Tuning a nanobody against an EndoU domain-containing protein

The target is an EndoU domain-containing protein from Paenibacillus, represented by this sequence: FVQEHYINEMNGFGDVKGGKIEGTGNVRSSVISSEMEKKILDGQRKLPTKNELIGGHSPQINNVNPNYAVQEITVNADGTRKVKFTTQFPDGNLSNIKTSTLFPDSWSDSQIINGIKDTGNTASIGVRASDGATLHRGTVNGVQVEVIKIGDNVVSGYPTGGGATQLLSGFTAP

The starting nanobody, numbered sequentially rather than by an antibody scheme, is: EVQLVESGGGVVQPGGSLRLSCVASRIDKDSIFMAWYRQTPGNQRDWLATIFLDYREFYADSVKGRFTVSRDNAKNTVYLQMNSLRPEDTALYYCRDEDTKYWGQGTLVTVSS

A model of the two together, with the target as the first chain:
């Protein structure tokens, strides 16, 4: 079962967009761990002793899911939705209320994760000196997406709601 | 700005019941998430229950089955019905607007024989 390993390395060396093979070098890579996928999609308890929730951008955060309570605040022009929501943790505690922007209802979880990877694979628009994090912003299927990476690792990814032009606090142009 | 006024606290024997009320003074906007907490001396405030604008209810395990949260949106009022009270339920009870983070001044519940 060495073939999958070779295919991954060869994709970094020879791929060409549009049915052609791209050359080696300057390959951008964005890695999203399974833990980070859960944070981006479902939200994650920040600390086990606290009720703060981080992340949570999947349209599966809705009132049909019995673990969530969601109030829609605004539907944005790009189909993303600004919401306030809470979820019940496995220990029975309720999360603090989180304001979040959700990807459009029509997006699957895999479309969300792939859109975040695609955005993270673009050139950064900012760098944070304190930890070397890079900021990436792009449009995927009409949705403006923002991604933060440390090296190749995605540490945050979310829809902006559209029209974002400023760098996040702590980032400066490269 | 939201001002919250709790009422209905008092002294009750174990096994008794009390109904707390929390009136929100902000007339031009409904509070979306309203919660009840309690605090004993020297401890942090403990979350008890939250009620959503569409009347969905969430409870801490410690009070599930004994306490019921409800709301009357026309009156901007949230209630906590407390049944089967125990001495350990003795505390200062607060409502909180989870959207704005504002607290009420609290109402004291004492459960003692």
């Amino acid at each position: 079962f060495v073939q999958e390993h070779y295919i991954n390395e060869m994709n970094g060396f020879g791929d060409v967009k549009g049915g052609k093979i791209e050359g080696t070098g300057n390959v951008r890579s964005s890695v999203i761990s399974s833990e980070m996928e859960k944070k981006i999609l479902d939200g994650q308890r920040k600390l086990p002793t606290k009720n703060e929730l981080i992340g949570g951008h999947s349209p599966q955060i809705n009132n049909v899911n019995p673990n969530y309570a969601v109030q829609e605040i605004t539907v944005n022009a790009d189909g993303t939705r600004k919401v306030k929501f809470t979820t019940q943790f496995p220990d029975g505690n309720l999360s603090n209320i989180k304001t979040s922007t959700l990807f459009p209802d029509s997006w699957s979880d895999s479309q969300i994760i792939n859109g975040i990877k695609d955005t993270g694979n673009t050139a950064s628009i900012g760098v944070r000196a304190s930890d070397g994090a890079t900021l990436h912003r792009g449009t995927v299927n009409g949705v403006q997406v923002e991604v933060i990476k440390i090296g190749d690792n995605v540490v945050s990814g979310y829809p902006t709601g559209g029209g974002a032009t400023q760098l996040l606090s702590g980032f400066t142009a490269p | 700005e939201v001002q919250l006024v709790e009422s209905g606290g008092g002294v009750v024997q174990p096994g008794g019941s009390l109904r707390l009320s929390c009136v929100a003074s902000r007339i031009d906007k409904d509070s979306i998430f309203m919660a009840w907490y309690r605090q004993t001396p020297g401890n942090q405030r403990d979350w008890l229950a939250t009620i959503f604008l569409d009347y969905r209810e969430f409870y801490a395990d410690s009070v599930k089955g004994r306490f019921t949260v409800s709301r009357d949106n026309a009156k901007n009022t949230v209630y906590l019905q407390m049944n089967s009270l125990r001495p350990e339920d003795t505390a200062l009870y607060y409502c909180r607007d989870e959207d704005t983070k504002y607290w009420g001044q609290g109402t004291l519940v004492t459960v003692s024989s």

All structures and binding outcomes here come from computer predictions, not from measurements.

Is p.Asp54Asn predicted to improve on the starting nanobody? Yes, it is an improvement. In CDR2, Asp54 only grazes the target's Asn63, while the similarly sized but uncharged Asn54 also brushes Val70. Nearby, the binder's Arg56 trades a hydrogen bond to target Asn63 for one to the backbone of Pro66. Removing the negative charge may let the arginine settle differently. This becomes the working design.

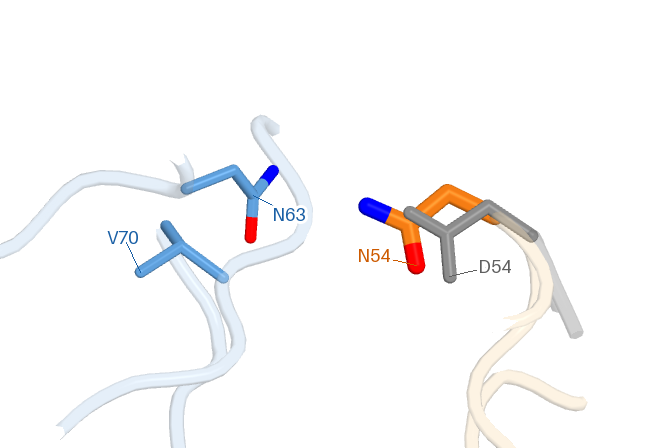
The p.Asp54Asn site beside target Asn63 and Val70, with the old side chain in gray, the new one in orange and target residues in blue. Only one of the repeated predictions is pictured each time, with dashes for its possible hydrogen bonds; some don't hold up in repeat predictions, and the text doesn't count them.

How does a design with p.Arg56Leu and p.Glu98Met compare with the working design? It is predicted to bind far more weakly. Arg56 in CDR2 normally hydrogen-bonds to the backbone of target Pro66 and Tyr68, and Glu98 in CDR3 rests against target Ile97. The double mutant cannot be placed reliably on the target. Leucine's side chain cannot form those bonds, a plausible cause, but the two mutations are not tested apart.

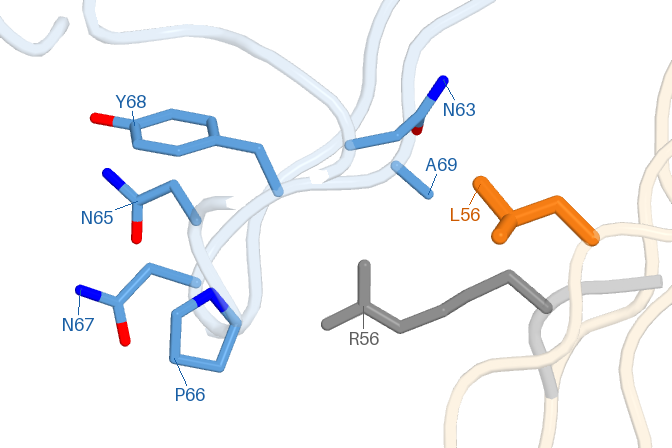
The p.Arg56Leu site with target Asn63 and the stretch from Asn65 to Ala69.

Does predicted binding get worse or better with p.Ile32Pro? Much better, most likely. This CDR1 position lies against target Gln71 with either residue, so the differences are elsewhere. The binder's Phe33 now reaches target Ala69, while Arg56 leaves that alanine and shifts a hydrogen bond from the backbone of target Pro66 to that of Asn65. Proline restricts the backbone and may hold CDR1 in a shape that presents Phe33 well. It joins Asn54 in the working design.

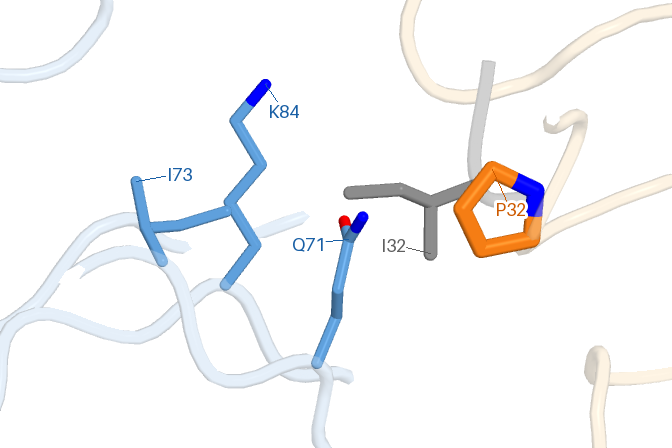
The p.Ile32Pro site with target Gln71, Ile73 and Lys84.

Is p.Phe58Tyr expected to be an advance on the working design? No, it is a large step backward. Phe58 in CDR2 nestles among target Asn67, Ala69, Gln88 and Leu94, of which tyrosine keeps only Ala69 and Leu94. The binder's Tyr59 loses its backbone hydrogen bond to Gln88, and its Phe33 and Arg56 part from target Gln71 and Pro66, respectively. The added hydroxyl may fit poorly enough to shift the surrounding interface.

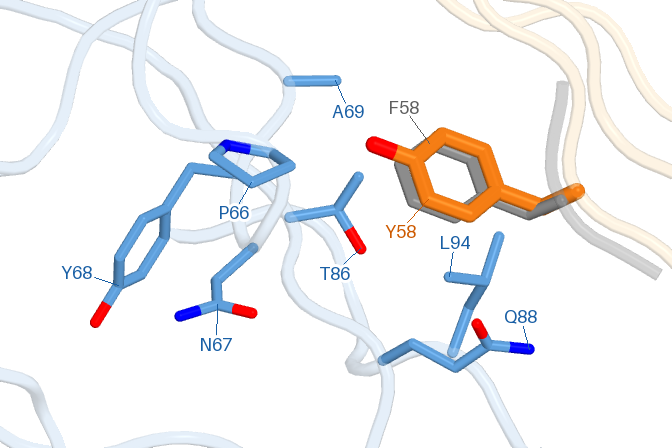
The p.Phe58Tyr site among target residues including Asn67, Ala69, Gln88 and Leu94.

Is the nanobody a worse binder after p.Phe52Gln and p.Glu98Phe? Yes, it is predicted to bind far worse. Phe52 in CDR2 covers Ala69, Val70 and Gln71 on a target strand, and Glu98 touches target Ile97. With both replaced, no trustworthy binding arrangement emerges. Exchanging a broad ring for a flexible amide could be responsible, as could the new bulk at position 98.

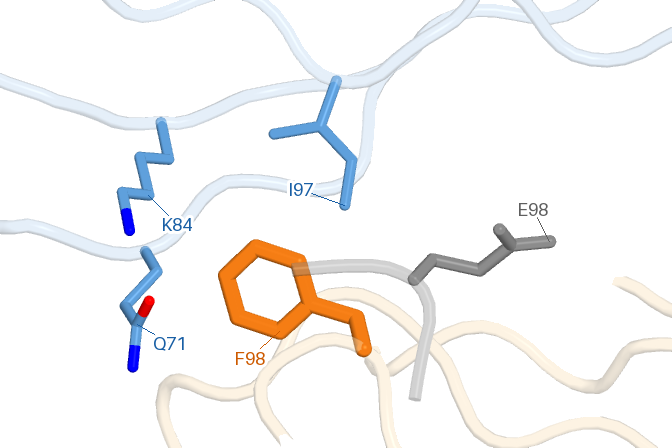
The p.Glu98Phe site with target Gln71, Lys84 and Ile97.

Is p.Asp99Ser an improvement over the working design? No, the prediction is a step backward. Asp99 in CDR3 sits against target Lys84 and forms a salt bridge with it. Serine, shorter and neutral, makes no lasting contact, and the binder's Phe33 loses touch with Lys84 too. The charge pair may both attract the lysine and hold it beside the ring.

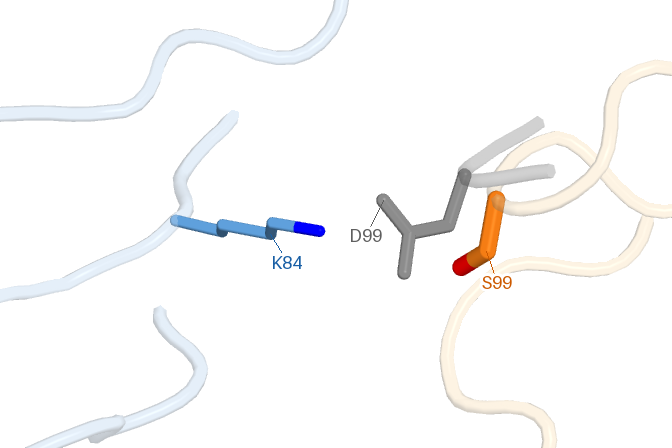
The p.Asp99Ser site with target Lys84.

How well does a design with p.Phe52Leu bind, relative to the working design? Its modelled binding is much weaker. Leucine keeps target Ala69 but gives up Val70 and Gln71. The binder's Phe33 also loses Ala69, and a hydrogen bond from Arg56 moves back from the backbone of target Asn65 to that of Pro66. Being hydrophobic seems insufficient here without the reach of the flat ring.

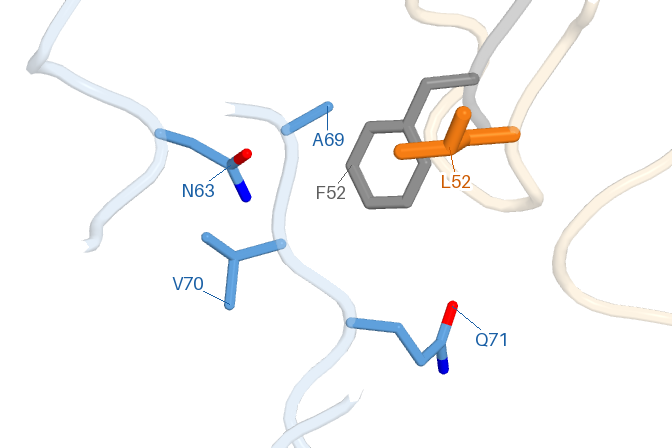
The p.Phe52Leu site with target Asn63, Ala69, Val70 and Gln71.

Is binding expected to get worse or better with p.Phe52Ile? Worse, most likely. Isoleucine also holds target Ala69 while losing Val70 and Gln71, and the binder's Phe33 again comes away from Ala69. This time, though, Ile52 finds target Thr86 and the binder's Arg56 leans on Ala69. Those contacts may explain why the setback is smaller than with leucine.

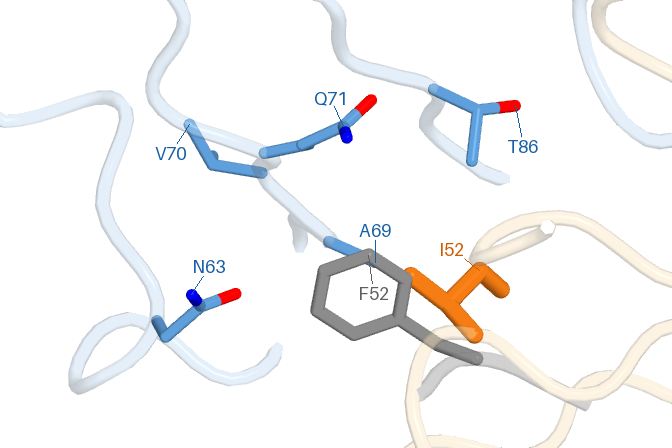
The p.Phe52Ile site with target Asn63, Ala69, Val70, Gln71 and Thr86.

Are p.Phe33Pro and p.Arg56Lys together predicted to improve on the working design? No, they are a big step backward. Phe33 in CDR1 spans target Ala69, Gln71, Lys84, Thr86 and Ile97, whereas proline touches only Ile97. Lys56 preserves arginine's hydrogen bonds to the backbone of target Asn63, Asn65 and Tyr68, but lies against Tyr68 and Ala69 instead of Pro66.

Around them, the binder's Pro32 and Phe52 lose target Gln71, and Phe52 also loses Val70. New contacts from Phe52 and Phe58 to target Thr86, and a hydrogen bond from Asn54 to target Asn63, do not compensate. The missing ring is an obvious suspect, though the lysine may contribute.

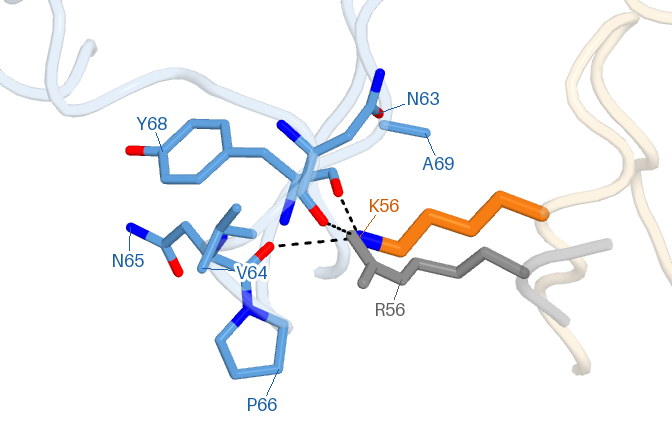
The p.Arg56Lys site with target residues including Asn63, Asn65, Pro66 and Tyr68.

Does p.Asp99Pro make for a worse binder than the working design? Yes, computed binding is far worse. Proline cannot supply the salt bridge to target Lys84, and the nanobody no longer finds a convincing position. Serine also removes the charge, at a smaller cost, so proline may additionally distort CDR3.

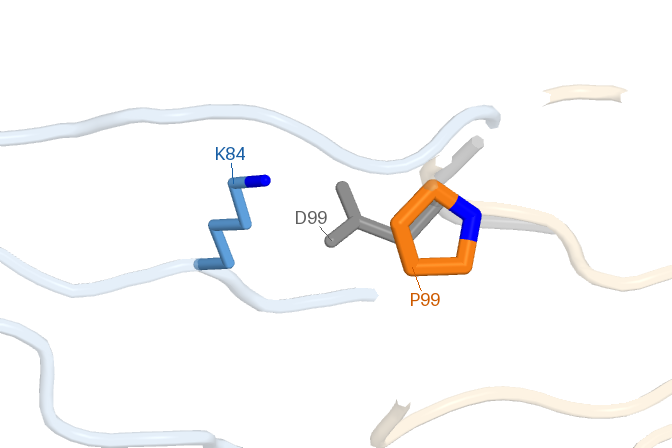
The p.Asp99Pro site with target Lys84.

Is a design with p.Arg56Val and p.Phe58Leu an improvement? No, it is predicted to be a major step backward. Valine cannot reproduce the arginine's hydrogen bonds to the target backbone, and leucine lacks the ring that meets target Asn67, Ala69, Gln88 and Leu94. The modelled complex is too uncertain to show new contacts, and either loss could matter.

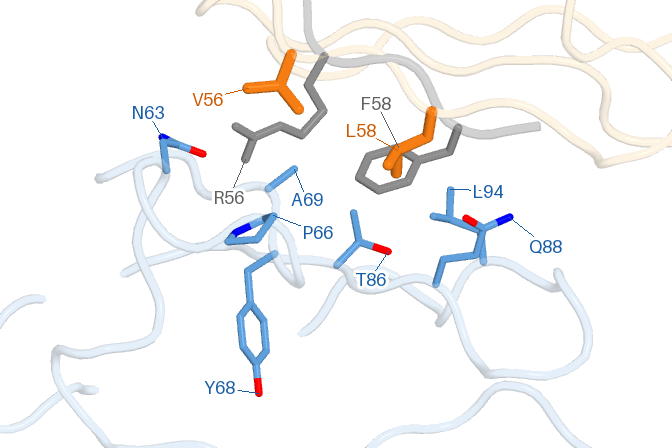
The p.Phe58Leu and p.Arg56Val sites with target residues including Asn63, Pro66, Tyr68, Gln88 and Leu94.

How does p.Asn54Arg compare with the working design? It is expected to bind about equally well. Asn54 only skims target Asn63, and arginine has no consistent partner. The binder's Phe33 loses contact with target Lys84, at no evident cost. Position 54 looks peripheral, which fits the idea that the earlier gain comes from removing aspartate. The working design keeps Asn54.

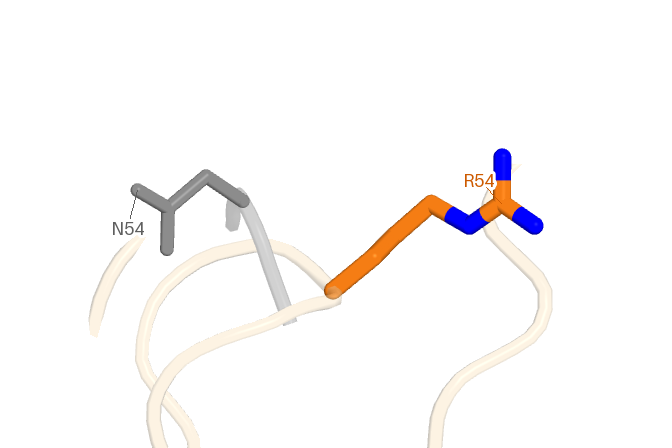
The p.Asn54Arg site, with the old binder laid onto the new pose and no target residue close enough to draw.

Does modelled binding get worse or better with p.Pro32Glu and p.Arg56Lys? Far worse, most likely. Glu32 hardly reaches target Gln71, which Pro32 sits against, and the binder's Phe33 loses Gln71 as well. Lys56 again keeps the hydrogen bonds to the target backbone, while moving from Pro66 to Ala69. A looser CDR1 could explain the result, but lysine is never tried alone and cannot be assumed harmless.

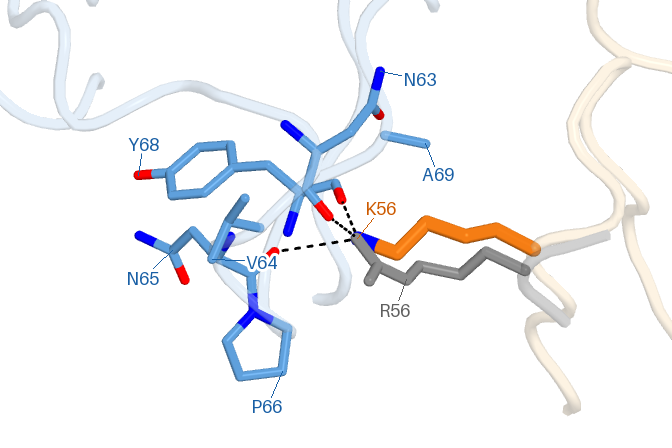
The p.Arg56Lys site with target Asn63 through Pro66, Tyr68 and Ala69.

Is p.Phe52Asp predicted to do better than the working design? No, it is a step backward. Aspartate keeps only target Ala69 of the residues the ring covers, and the binder's Arg56 slips off target Pro66. Every single substitution at position 52 thus loses Val70 and Gln71 on the target. The contacts do not explain why a charged aspartate costs less than leucine.

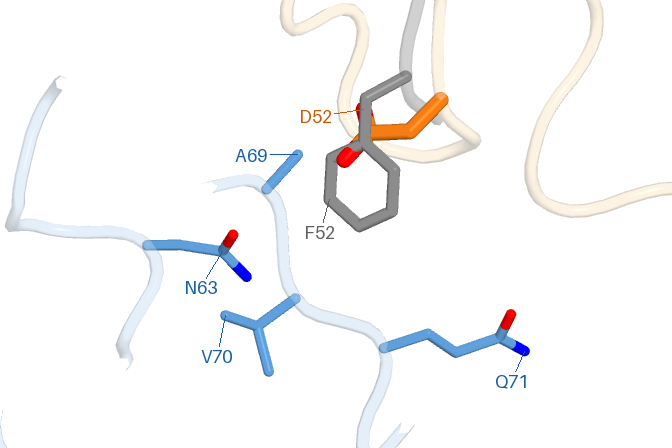
The p.Phe52Asp site with target Asn63, Ala69, Val70 and Gln71.

Is binding poorer after p.Phe52Leu and p.Arg56Asn? Yes, it is predicted to be far poorer, and no dependable complex forms. Leucine at position 52 is already very costly alone, when it fails to cover target Val70 and Gln71. Asparagine may also be too short for the target backbone that Arg56 reaches, but this design does not isolate that effect.

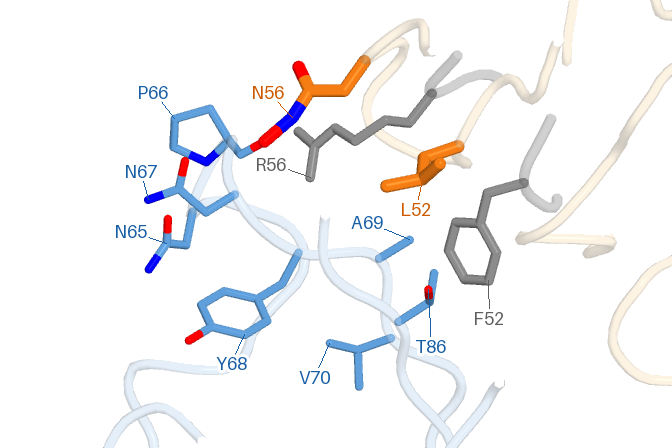
The p.Phe52Leu and p.Arg56Asn sites with target Asn65 through Val70 and Thr86.

Is p.Glu98Leu an improvement over the working design? No, computed binding takes a step backward. Both glutamate and leucine rest against target Ile97, and nothing else changes among the contacts, so they offer no explanation. A hydrophobic neighbour on the target does not guarantee that a hydrophobic replacement helps.

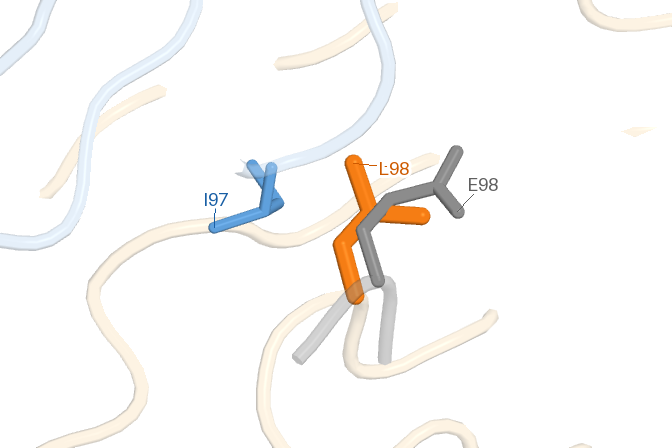
The p.Glu98Leu site with target Ile97.

How does a design with p.Glu57Ala and p.Glu98Asp bind compared with the working design? It is predicted to bind more tightly. Position 57 in CDR2 makes no persistent target contact as either residue, and Asp98 touches target Ile97 just as glutamate does, so the contacts leave the gain unexplained. Removing a charge from CDR2 or shortening the acid in CDR3 might help, but neither can take the credit alone. Both enter the working design.

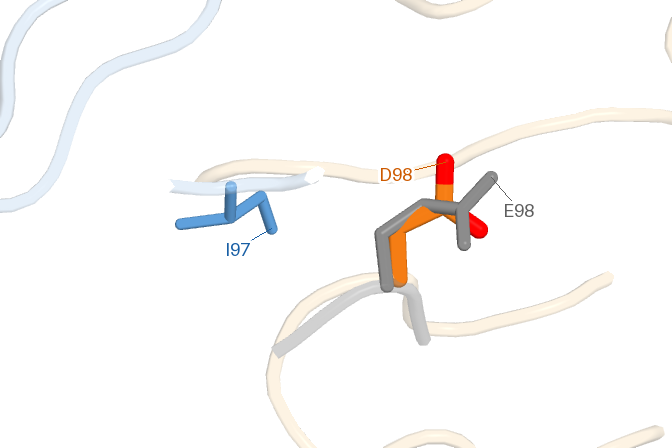
The p.Glu98Asp site with target Ile97.

The best design overall carries p.Ile32Pro, p.Asp54Asn, p.Glu57Ala and p.Glu98Asp. Its interface is confidently modelled, and it is predicted to bind far better than the starting nanobody.

Its sequence is: EVQLVESGGGVVQPGGSLRLSCVASRIDKDSPFMAWYRQTPGNQRDWLATIFLNYRAFYADSVKGRFTVSRDNAKNTVYLQMNSLRPEDTALYYCRDDDTKYWGQGTLVTVSS

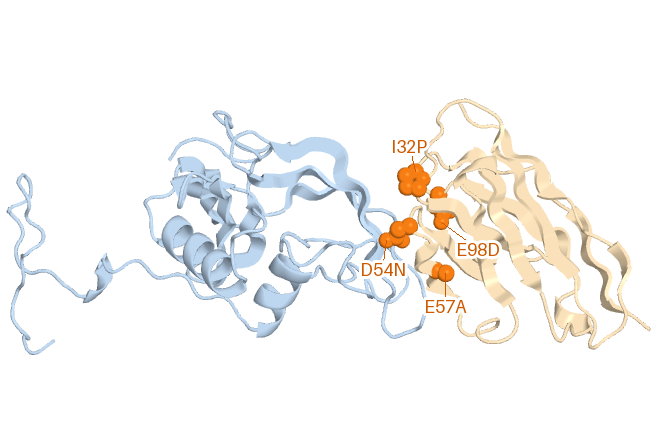
The whole final complex, with the target in pale blue, the binder in pale orange and side chains that differ from the start as orange spheres.

Against this target, the predictions favor aromatic rings laid across the strands, supported by polar anchors. The binder's Phe33, Phe52 and Phe58 converge on target Ala69 and together extend to Gln71, Lys84, Gln88, Leu94 and Ile97. A long hydrogen-bond donor, Arg56, holds the backbone of target Asn63, Asn65 and Tyr68, and an acid, Asp99, pairs with target Lys84. The binder's Trp47 and Thr50 meet target Leu94, and its Tyr59 backbone bonds to Gln88, though these positions are untested.

Around that core, the predictions favor proline at binder position 32, asparagine or arginine over aspartate at 54, and Ala57 together with Asp98. They argue against shrinking the rings, most clearly at 52, against adding a hydroxyl at 58, against leucine at 98 and against removing the acid at 99, especially with proline. Arg56 is safest left alone, since every design replacing it is predicted to bind far worse, although each also carries a second mutation.